# Reading the interface of a minibinder against SPC25

The starting design was an 86-residue minibinder, modelled against the kinetochore protein SPC25. The target sequence may cover only part of that protein.

Target sequence: MGNAQAEDEVALFEKDMKEFWIQFKISYGTEQNNQTSALRDLCKETLEALAAKWSKKLKEEDLMIDKIHECDNEILQQSKYVAEKEEQLSEIKSKLNQEQEQQKNLTDSIQELEEELMKKMEIKSSKNKAAKEKVEKVSKIKTLFKEHLALEMRRIPDEQLQFIFRHIDRKDPDKPYMCTLSINEQGDYEVTSCTPPLDCMAELQLKLRETNNFSAFVANIRKAFTALSYKQSA

Starting binder: DDLEDLADVAIDFLDDNGEGSGSRFSKPIAEDLKSDDVSDANVAFIALLALFLGSDSDDDDDDDFDDDDVDSAFEIFIDFFLKIVS

Here is the predicted structure of the unmutated complex.
Amino acid sequence: MGNAQAEDEVALFEKDMKEFWIQFKISYGTEQNNQTSALRDLCKETLEALAAKWSKKLKEEDLMIDKIHECDNEILQQSKYVAEKEEQLSEIKSKLNQEQEQQKNLTDSIQELEEELMKKMEIKSSKNKAAKEKVEKVSKIKTLFKEHLALEMRRIPDEQLQFIFRHIDRKDPDKPYMCTLSINEQGDYEVTSCTPPLDCMAELQLKLRETNNFSAFVANIRKAFTALSYKQSA
Amino acid sequence: DDLEDLADVAIDFLDDNGEGSGSRFSKPIAEDLKSDDVSDANVAFIALLALFLGSDSDDDDDDDFDDDDVDSAFEIFIDFFLKIVS
């Protein structure tokens, strides 16, 4: 019967195993808690880093969106400006065409007036030339009668014609012998004055009325004045 | 040559004086003109007188009556005139 020492050894062994199990639980539980806590802290840090990275990307995205909105606003403003300038250009072009048409119409009108003026100037030049030629013809007729016959013809107002004979009186060649002829209301030729008077004037006037012979009338008047000059010098 | 033109001018002068001044009777022009020197001289003188007076017979385009025609008409007239006066 030697089993008392063996029972004490079993009790000590059970005590050691209990302590070992208690320490093992504490150590294992502390080690697992430390590992779990370390993993939780690592996941938390990883999640926080990812969240921070994501938050940074969202801010960058917001900045890009803001820049896109600024560009859109600038494009919209430029589009409005271009449309406004295109409308102004269209208005100016319409006004330019309208003024070009007015300028063309005025140029055409000026050309027509210049052509009309040129025609009127040509007609006036032709009339002036004709008038000058008539004055020259009248002057030539006056000169021919005065130089060759010493006969001056004058137009007197009221459709009267005056004949002035010179070189009739040999003693006074410049002494005028005058006769004025007109047309009366009956349409007949009438001698309105004769200086000096001629006795035969009534006969000469009658012959002029009957024959319409002016050449004979003028010649016979000079002849009568010449005869009168000789009579008075006796 | 130009005697018929001178006659036309003389006729136009007489017609215009009758019409332009309120219708007056003038003697018939063509029937009173004879073919002797007196008739030619009268036509010449009337033509020269019409030009001198500047009558409205210009409406008949008498502008063809030039300086040579004036000289010719005057020569016809002066030949007659000097015959009568001498």

The binder sat on SPC25 mainly through helices 3 and 4. From helix 3, Phe45, Leu48, Leu49 and Phe52 covered a hydrophobic surface that included the target's Ile141, Phe145, Met153, Leu161 and Phe214. From helix 4, Phe74, Phe77 and Phe81 lay along the target's Leu144, Phe145, Leu149 and Val218. Binder Asn42 hydrogen-bonded to the target backbone at Asn212, Phe214 and Ser215, and binder Asp71 formed a salt bridge with target Lys140.

All structures and binding effects here were computed, and none was measured. Each round was compared with the baseline, meaning the best design up to that point. Residues numbered above 100 always belong to the target, and the rest to the binder.

## Round 1: phenylalanine 25 to tryptophan, phenylalanine 65 to leucine

This pair ranked about level with the baseline and was not kept. Phe25, on helix 2, had no consistent contact with SPC25. Trp25 reached target residues including Leu161, Ile183, Tyr189 and Phe214, and hydrogen-bonded to the backbone of Glu159. In the loop, Leu65 retained the backbone hydrogen bond to Lys137, which needs no particular side chain. Losses elsewhere, including binder Phe45 against Met153, may have offset the new packing.

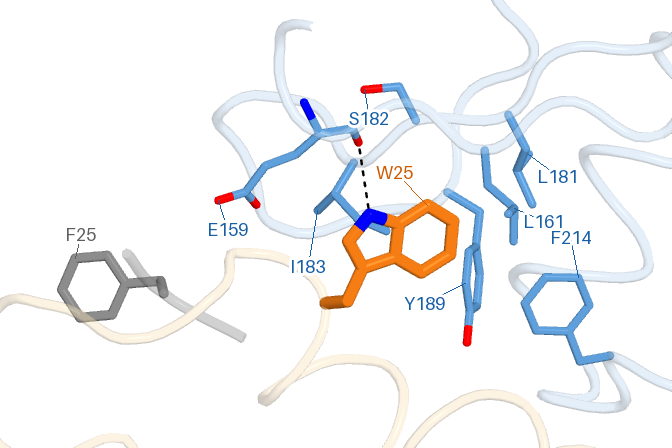
Phenylalanine 25 to tryptophan near target Glu159, Leu161, Ile183 and Tyr189, with the old binder laid onto the new pose (old side chain gray, new one orange, target residues blue). The close-ups each come from a single predicted structure, whose polar contacts are dashed; the text follows the consensus of the predictions, so the two can differ.

## Round 2: lysine 27 to arginine, isoleucine 84 to proline

The calculation strongly disfavored these changes and could not place the binder reliably. Lys27 had only grazed target Arg209, whereas Ile84, in helix 4, had rested on Ala219 and made a backbone hydrogen bond to Lys223. Proline lacks an amide hydrogen and strains helices, so it was the likelier cause, though it was not tested alone.

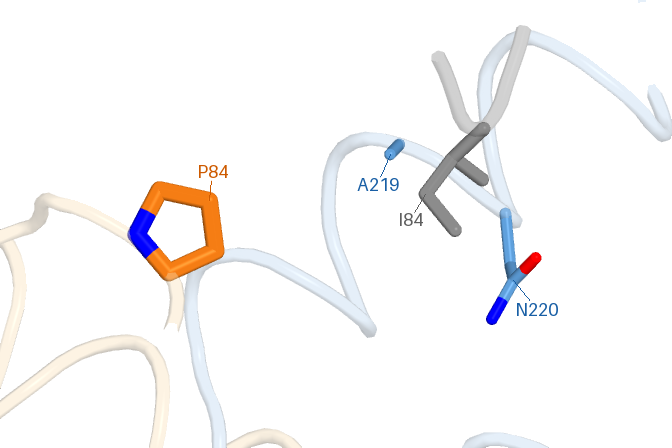
Isoleucine 84 to proline beside target Ala219 and Asn220, with the variant laid onto the earlier design's pose.

## Round 3: alanine 41 to proline, phenylalanine 74 to alanine

Predicted binding was essentially unchanged, so the baseline stood. Pro41, on helix 3, brushed target Ser215 just as alanine had. Phe74 had packed against Leu144, Phe145, His148 and Leu149, while Ala74 only grazed Leu144. Binder Leu49 picked up Met153 and Phe214, which may have compensated, but the ring at 74 seemed less important than its contacts suggested.

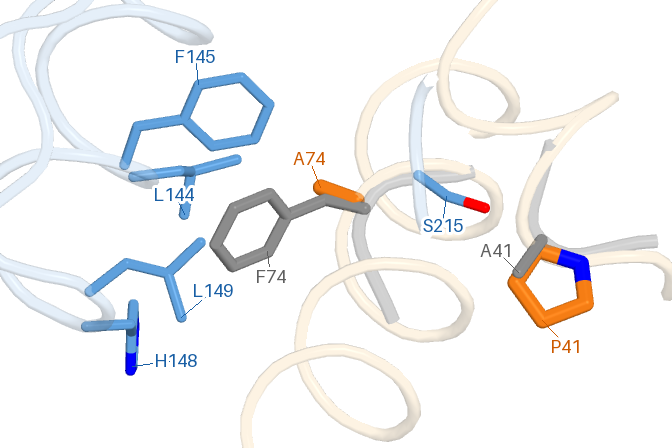
Phenylalanine 74 to alanine and alanine 41 to proline, with target Leu144, Phe145, His148, Leu149 and Ser215.

## Round 4: leucine 14 to methionine, phenylalanine 77 to methionine

The variant was far inferior by the score, and no dependable pose emerged. Leu14, on helix 1, had made no lasting target contact. Phe77 had sat against Phe145, Leu149 and Ser215, and flexible methionine may have filled that space poorly compared with a flat, rigid ring. An effect of Met14 on the binder's own fold could not be excluded.

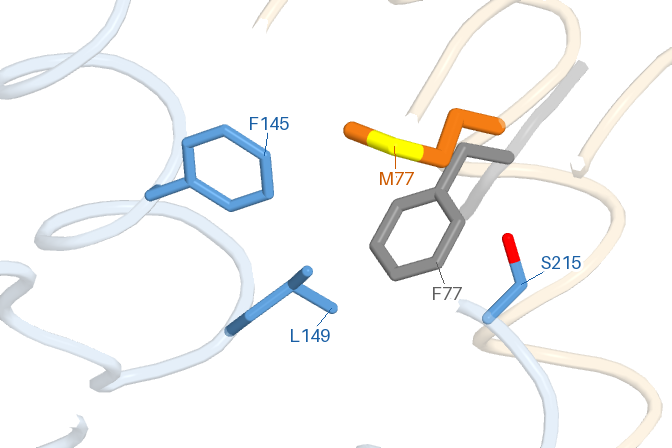
Phenylalanine 77 to methionine, with target Phe145, Leu149 and Ser215.

## Round 5: phenylalanine 74 to alanine, valine 85 to threonine

The calculation showed no clear preference, and neither change was carried forward. Ala74 again gave up nearly all of the ring's packing. Thr85, similar in shape to valine, stayed against target Ala219 and Arg222, so a hydroxyl appeared acceptable at this end of helix 4. With a different partner change, removing the ring at 74 had again cost little overall.

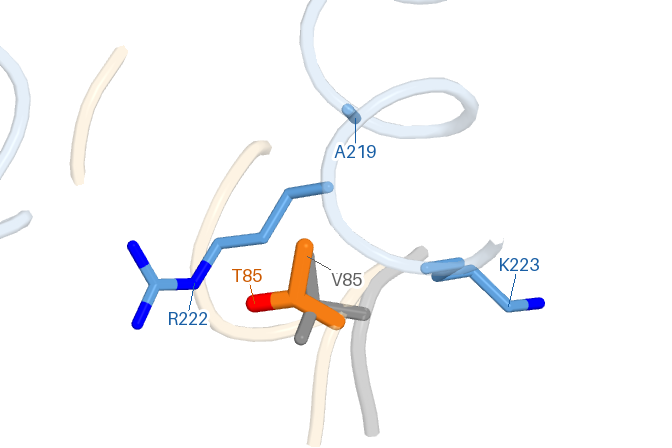
Valine 85 to threonine, with target Ala219, Arg222 and Lys223.

## Round 6: leucine 53 to histidine, phenylalanine 74 to tyrosine

Together these were predicted to impair binding severely, leaving the binder's placement uncertain. Leu53, on helix 3, had packed against target Arg155 and hydrogen-bonded to it through the backbone, and histidine may have fitted there poorly. Tyr74 added a hydroxyl beside the largely nonpolar Leu144, Phe145 and Leu149. Since alanine had been tolerated, any harm at 74 probably came from crowding or a buried polar group.

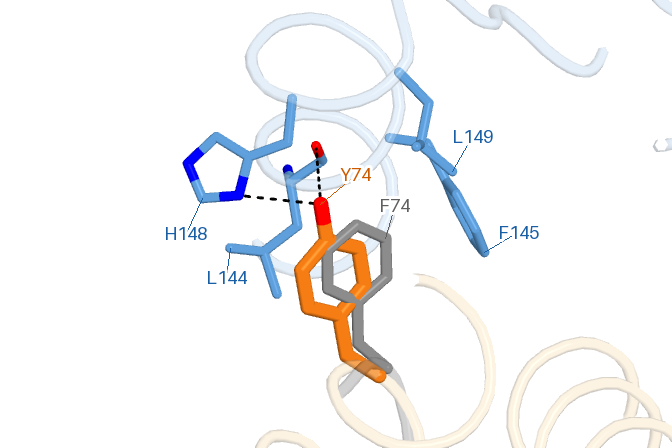
Phenylalanine 74 to tyrosine, with target Leu144, Phe145, His148 and Leu149.

## Round 7: arginine 24 to lysine, isoleucine 84 to alanine

The modelled interaction held about steady, and the baseline remained. Arg24, on helix 2, had leaned on target Ile183, while Lys24 formed hydrogen bonds with Glu159, Ser182 and the Ile183 backbone. Such bonds compete with water and may have added little. Ala84 lost the packing on Ala219 but kept the backbone bond to Lys223. That tolerance suggested that any harm from proline in round 2 had involved the backbone.

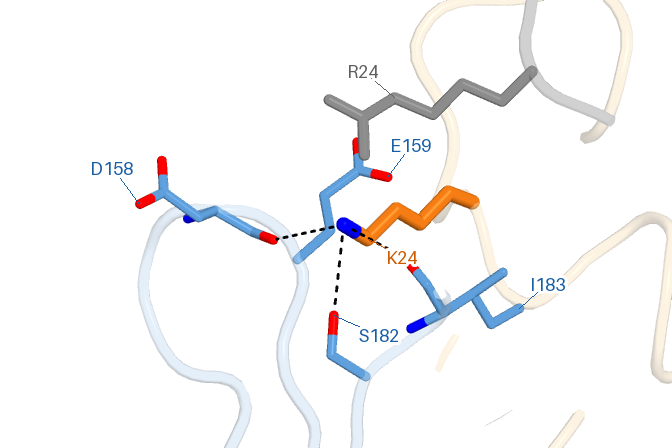
Arginine 24 to lysine near target Glu159, Ser182 and Ile183, with the old binder laid onto the new pose.

## Round 8: leucine 48 to tyrosine, phenylalanine 81 to tyrosine

This variant ranked far lower, without a trustworthy model of the complex. Leu48 had packed against target Ile141 and Phe145, and Phe81 against Leu149, Val218, Ala219 and Arg222. Both changes brought a hydroxyl into mostly hydrophobic surroundings, and Tyr48 also added considerable bulk. Either or both could have disrupted the fit.

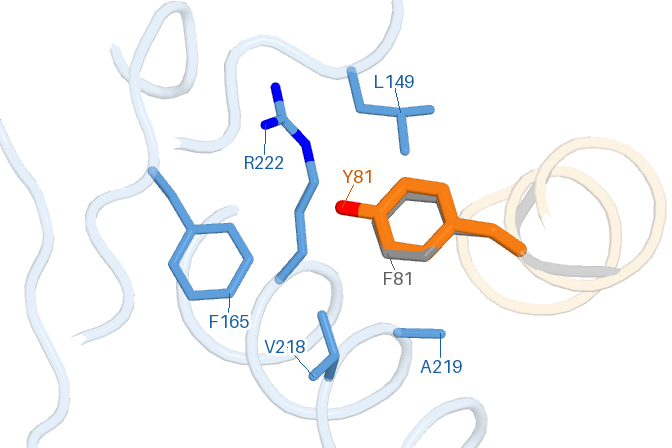
Phenylalanine 81 to tyrosine, with target Leu149, Phe165, Val218, Ala219 and Arg222.

## Round 9: alanine 41 to threonine, phenylalanine 74 to methionine

The modelled interaction got weaker, and the pair was dropped. Thr41 gained a hydrogen bond to target Ser215, while neighboring Asn42 lost its backbone bond to that residue. Met74 kept Leu144 and Phe145 but no longer reached His148 or Leu149. Alanine had shed more packing without a penalty, so that loss alone was a poor explanation. Methionine's flexibility or a disturbance from Thr41 may have mattered, but the contacts did not settle it.

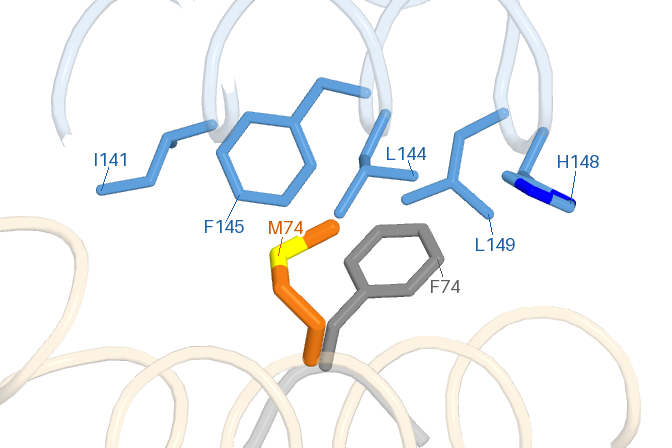
Phenylalanine 74 to methionine, with target Ile141, Leu144, Phe145, His148 and Leu149.

## Round 10: aspartate 66 to glutamine, phenylalanine 77 to tryptophan

These changes were heavily disfavored by the calculation. Asp66, in the loop, had only skimmed target Lys137, and Gln66 made no stable contact. Trp77 still lay against Phe145 and Leu149 and hydrogen-bonded to Ser215, so its contacts did not explain the size of the drop. The larger ring may have unsettled its neighbors, as binder Phe45 lost Met153 and Asn42 lost a backbone bond, though both losses had also occurred in neutral rounds.

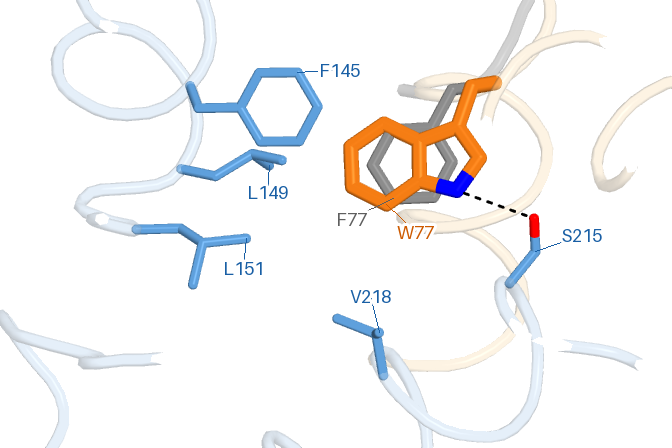
Phenylalanine 77 to tryptophan, with target Phe145, Leu149, Leu151, Ser215 and Val218.

## Round 11: leucine 49 to methionine, leucine 51 to valine

The ranking hardly moved, so both leucines stayed. Met49 retained target Leu161 and added Met153, while binder Phe45 lost Met153. Val51 rested on Ile141 as leucine had. These helix 3 positions appeared to accept modest changes of shape, at least between nonpolar side chains.

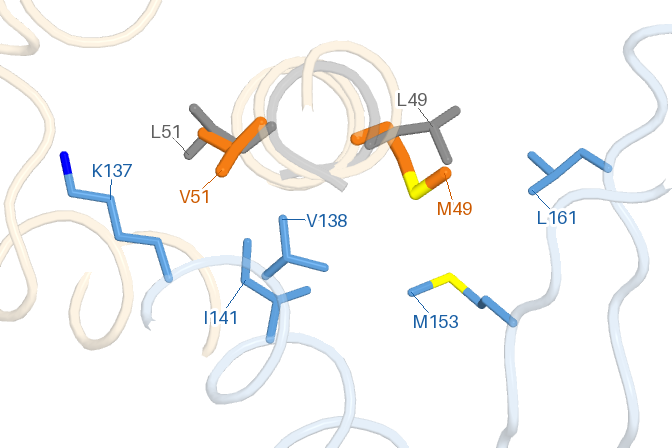
Leucine 49 to methionine and leucine 51 to valine, with target Val138, Ile141, Met153 and Leu161.

## Round 12: aspartate 66 to asparagine, phenylalanine 77 to lysine

By the score this pair was greatly inferior, and no reliable pose was found. Asn66 removed a charge that had been only marginally near target Lys137. Lys77 put a charge where a ring had met Phe145 and Leu149, which was probably costly to bury. Methionine, tryptophan and lysine at 77 had now all accompanied large drops. That pointed to a close fit for phenylalanine, although each came with a second change, twice at position 66.

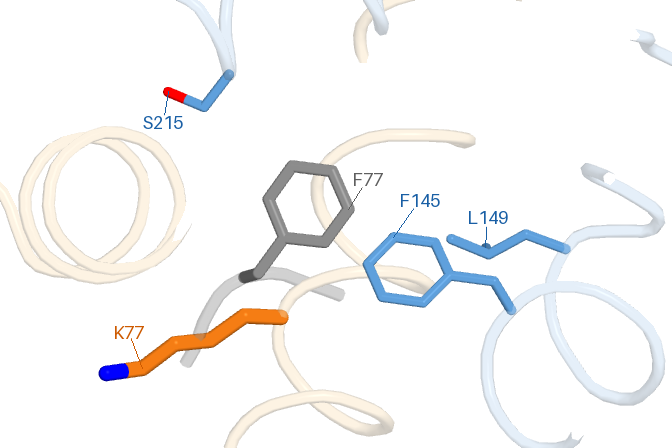
Phenylalanine 77 to lysine near target Phe145, Leu149 and Ser215, with the variant laid onto the earlier design's pose.

## Round 13: arginine 24 to glutamine, alanine 41 to proline

The pair was predicted to leave binding much as it was and was set aside. Gln24 traded the packing on target Ile183 for packing and a hydrogen bond with Glu159. Pro41 again only brushed Ser215. With arginine, lysine and glutamine all appearing in similarly ranked designs, position 24 did not seem to need a positive charge.

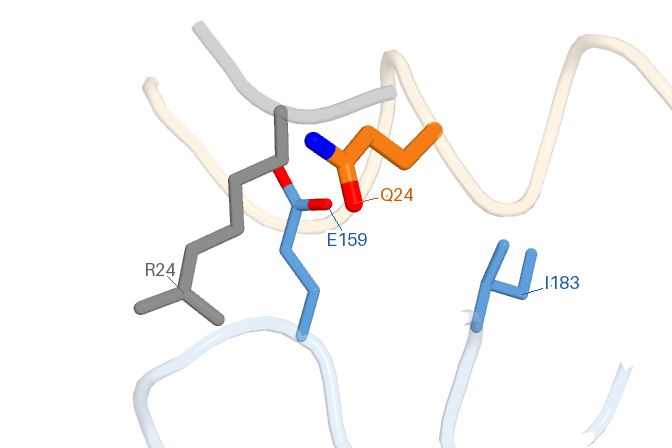
Arginine 24 to glutamine near target Glu159 and Ile183, with the old binder laid onto the new pose.

## Round 14: isoleucine 29 to phenylalanine, phenylalanine 74 to leucine

The calculation favored this pair, which became the new baseline. Ile29 had made no regular contact, but Phe29 reached from helix 2 to target Tyr189 and Phe214, joining an aromatic patch. Binder Asp32 also hydrogen-bonded to Tyr189, although Ile46 lost Phe214.

Leu74 kept Leu144 and Phe145 and exchanged His148 and Leu149 for Lys140 and Ile141. Its compact, branched side chain may have suited that spot better than a ring or methionine. The new aromatic packing at 29 was an equally plausible source of the gain, and the two changes were never separated.

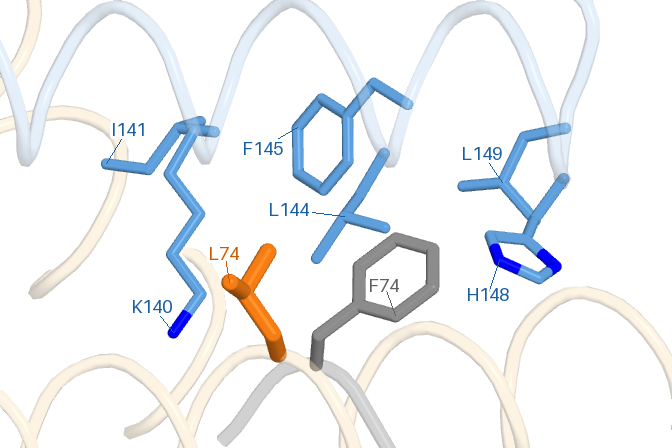
Phenylalanine 74 to leucine, with target Lys140, Ile141, Leu144, Phe145, His148 and Leu149.

## Round 15: phenylalanine 25 to leucine, proline 28 to lysine

This variant was superior to the new baseline by the score, and both changes were kept. In that baseline, Phe25 had come to rest on target Leu161, Leu181, Ser182 and Ile183, and Pro28 on Ile183 and Tyr189. Leu25 held Leu161 and Ile183 and added Glu159, giving up the other two. Lys28 preserved the proline's packing and added a hydrogen bond to Asn212.

Lysine can lay its hydrocarbon stem on a surface while its tip reaches a polar partner, and replacing proline may also have steadied helix 2. With tryptophan neutral earlier, extra bulk at 25 seemed unnecessary. How the gain divided between the changes remained unknown.

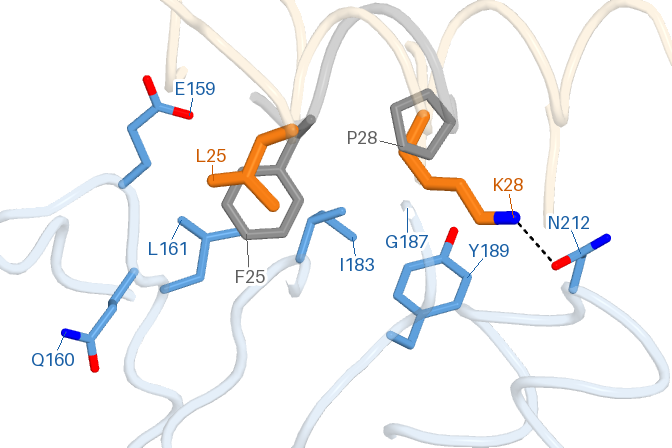
Phenylalanine 25 to leucine and proline 28 to lysine, with target Glu159, Leu161, Ile183, Tyr189 and Asn212.

## The resulting design

The best design overall came from round 15 and carried Leu25, Lys28, Phe29 and Leu74. It ranked far higher than the start, and its interface was predicted with confidence.

Final binder: DDLEDLADVAIDFLDDNGEGSGSRLSKKFAEDLKSDDVSDANVAFIALLALFLGSDSDDDDDDDFDDDDVDSALEIFIDFFLKIVS

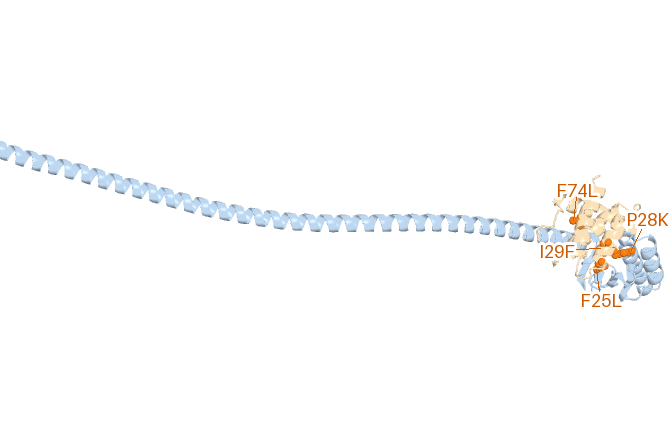
The whole final complex, with the target pale blue, the binder pale orange and the side chains that differ from the start as orange spheres.

## What SPC25 wants from a binder

The predictions favored a hydrophobic core from helices 3 and 4, with binder Phe45, Leu48, Phe52, Phe77 and Phe81 covering the surface around target Ile141, Phe145, Leu149, Met153 and Val218. Phenylalanine at 77 had the most support, while Phe45 and Phe52 were never varied. Polar contacts framed this core, including binder Asn42 to the backbone around target Phe214, Asp56 to Arg155, Asp63 to Lys137 and Asp71 to Lys140.

The favored designs extended that surface with helix 2, using an aromatic ring at 29 against target Tyr189 and Phe214, leucine at 25 against Leu161 and Ile183, and lysine at 28 reaching Asn212. They also carried leucine at 74, where a ring appeared dispensable. Positions 24, 49, 51, 65 and 85 tolerated the substitutions tried.

Because all changes came in pairs, the warnings apply to combinations. The calculations disfavored designs that replaced Phe77, put tyrosine at 48 and 81, paired His53 with Tyr74 or Thr41 with Met74, or carried proline at 84. Extra hydrogen bonds did not reliably help, and the predictions favored well-fitted nonpolar packing with polar groups kept to the rim.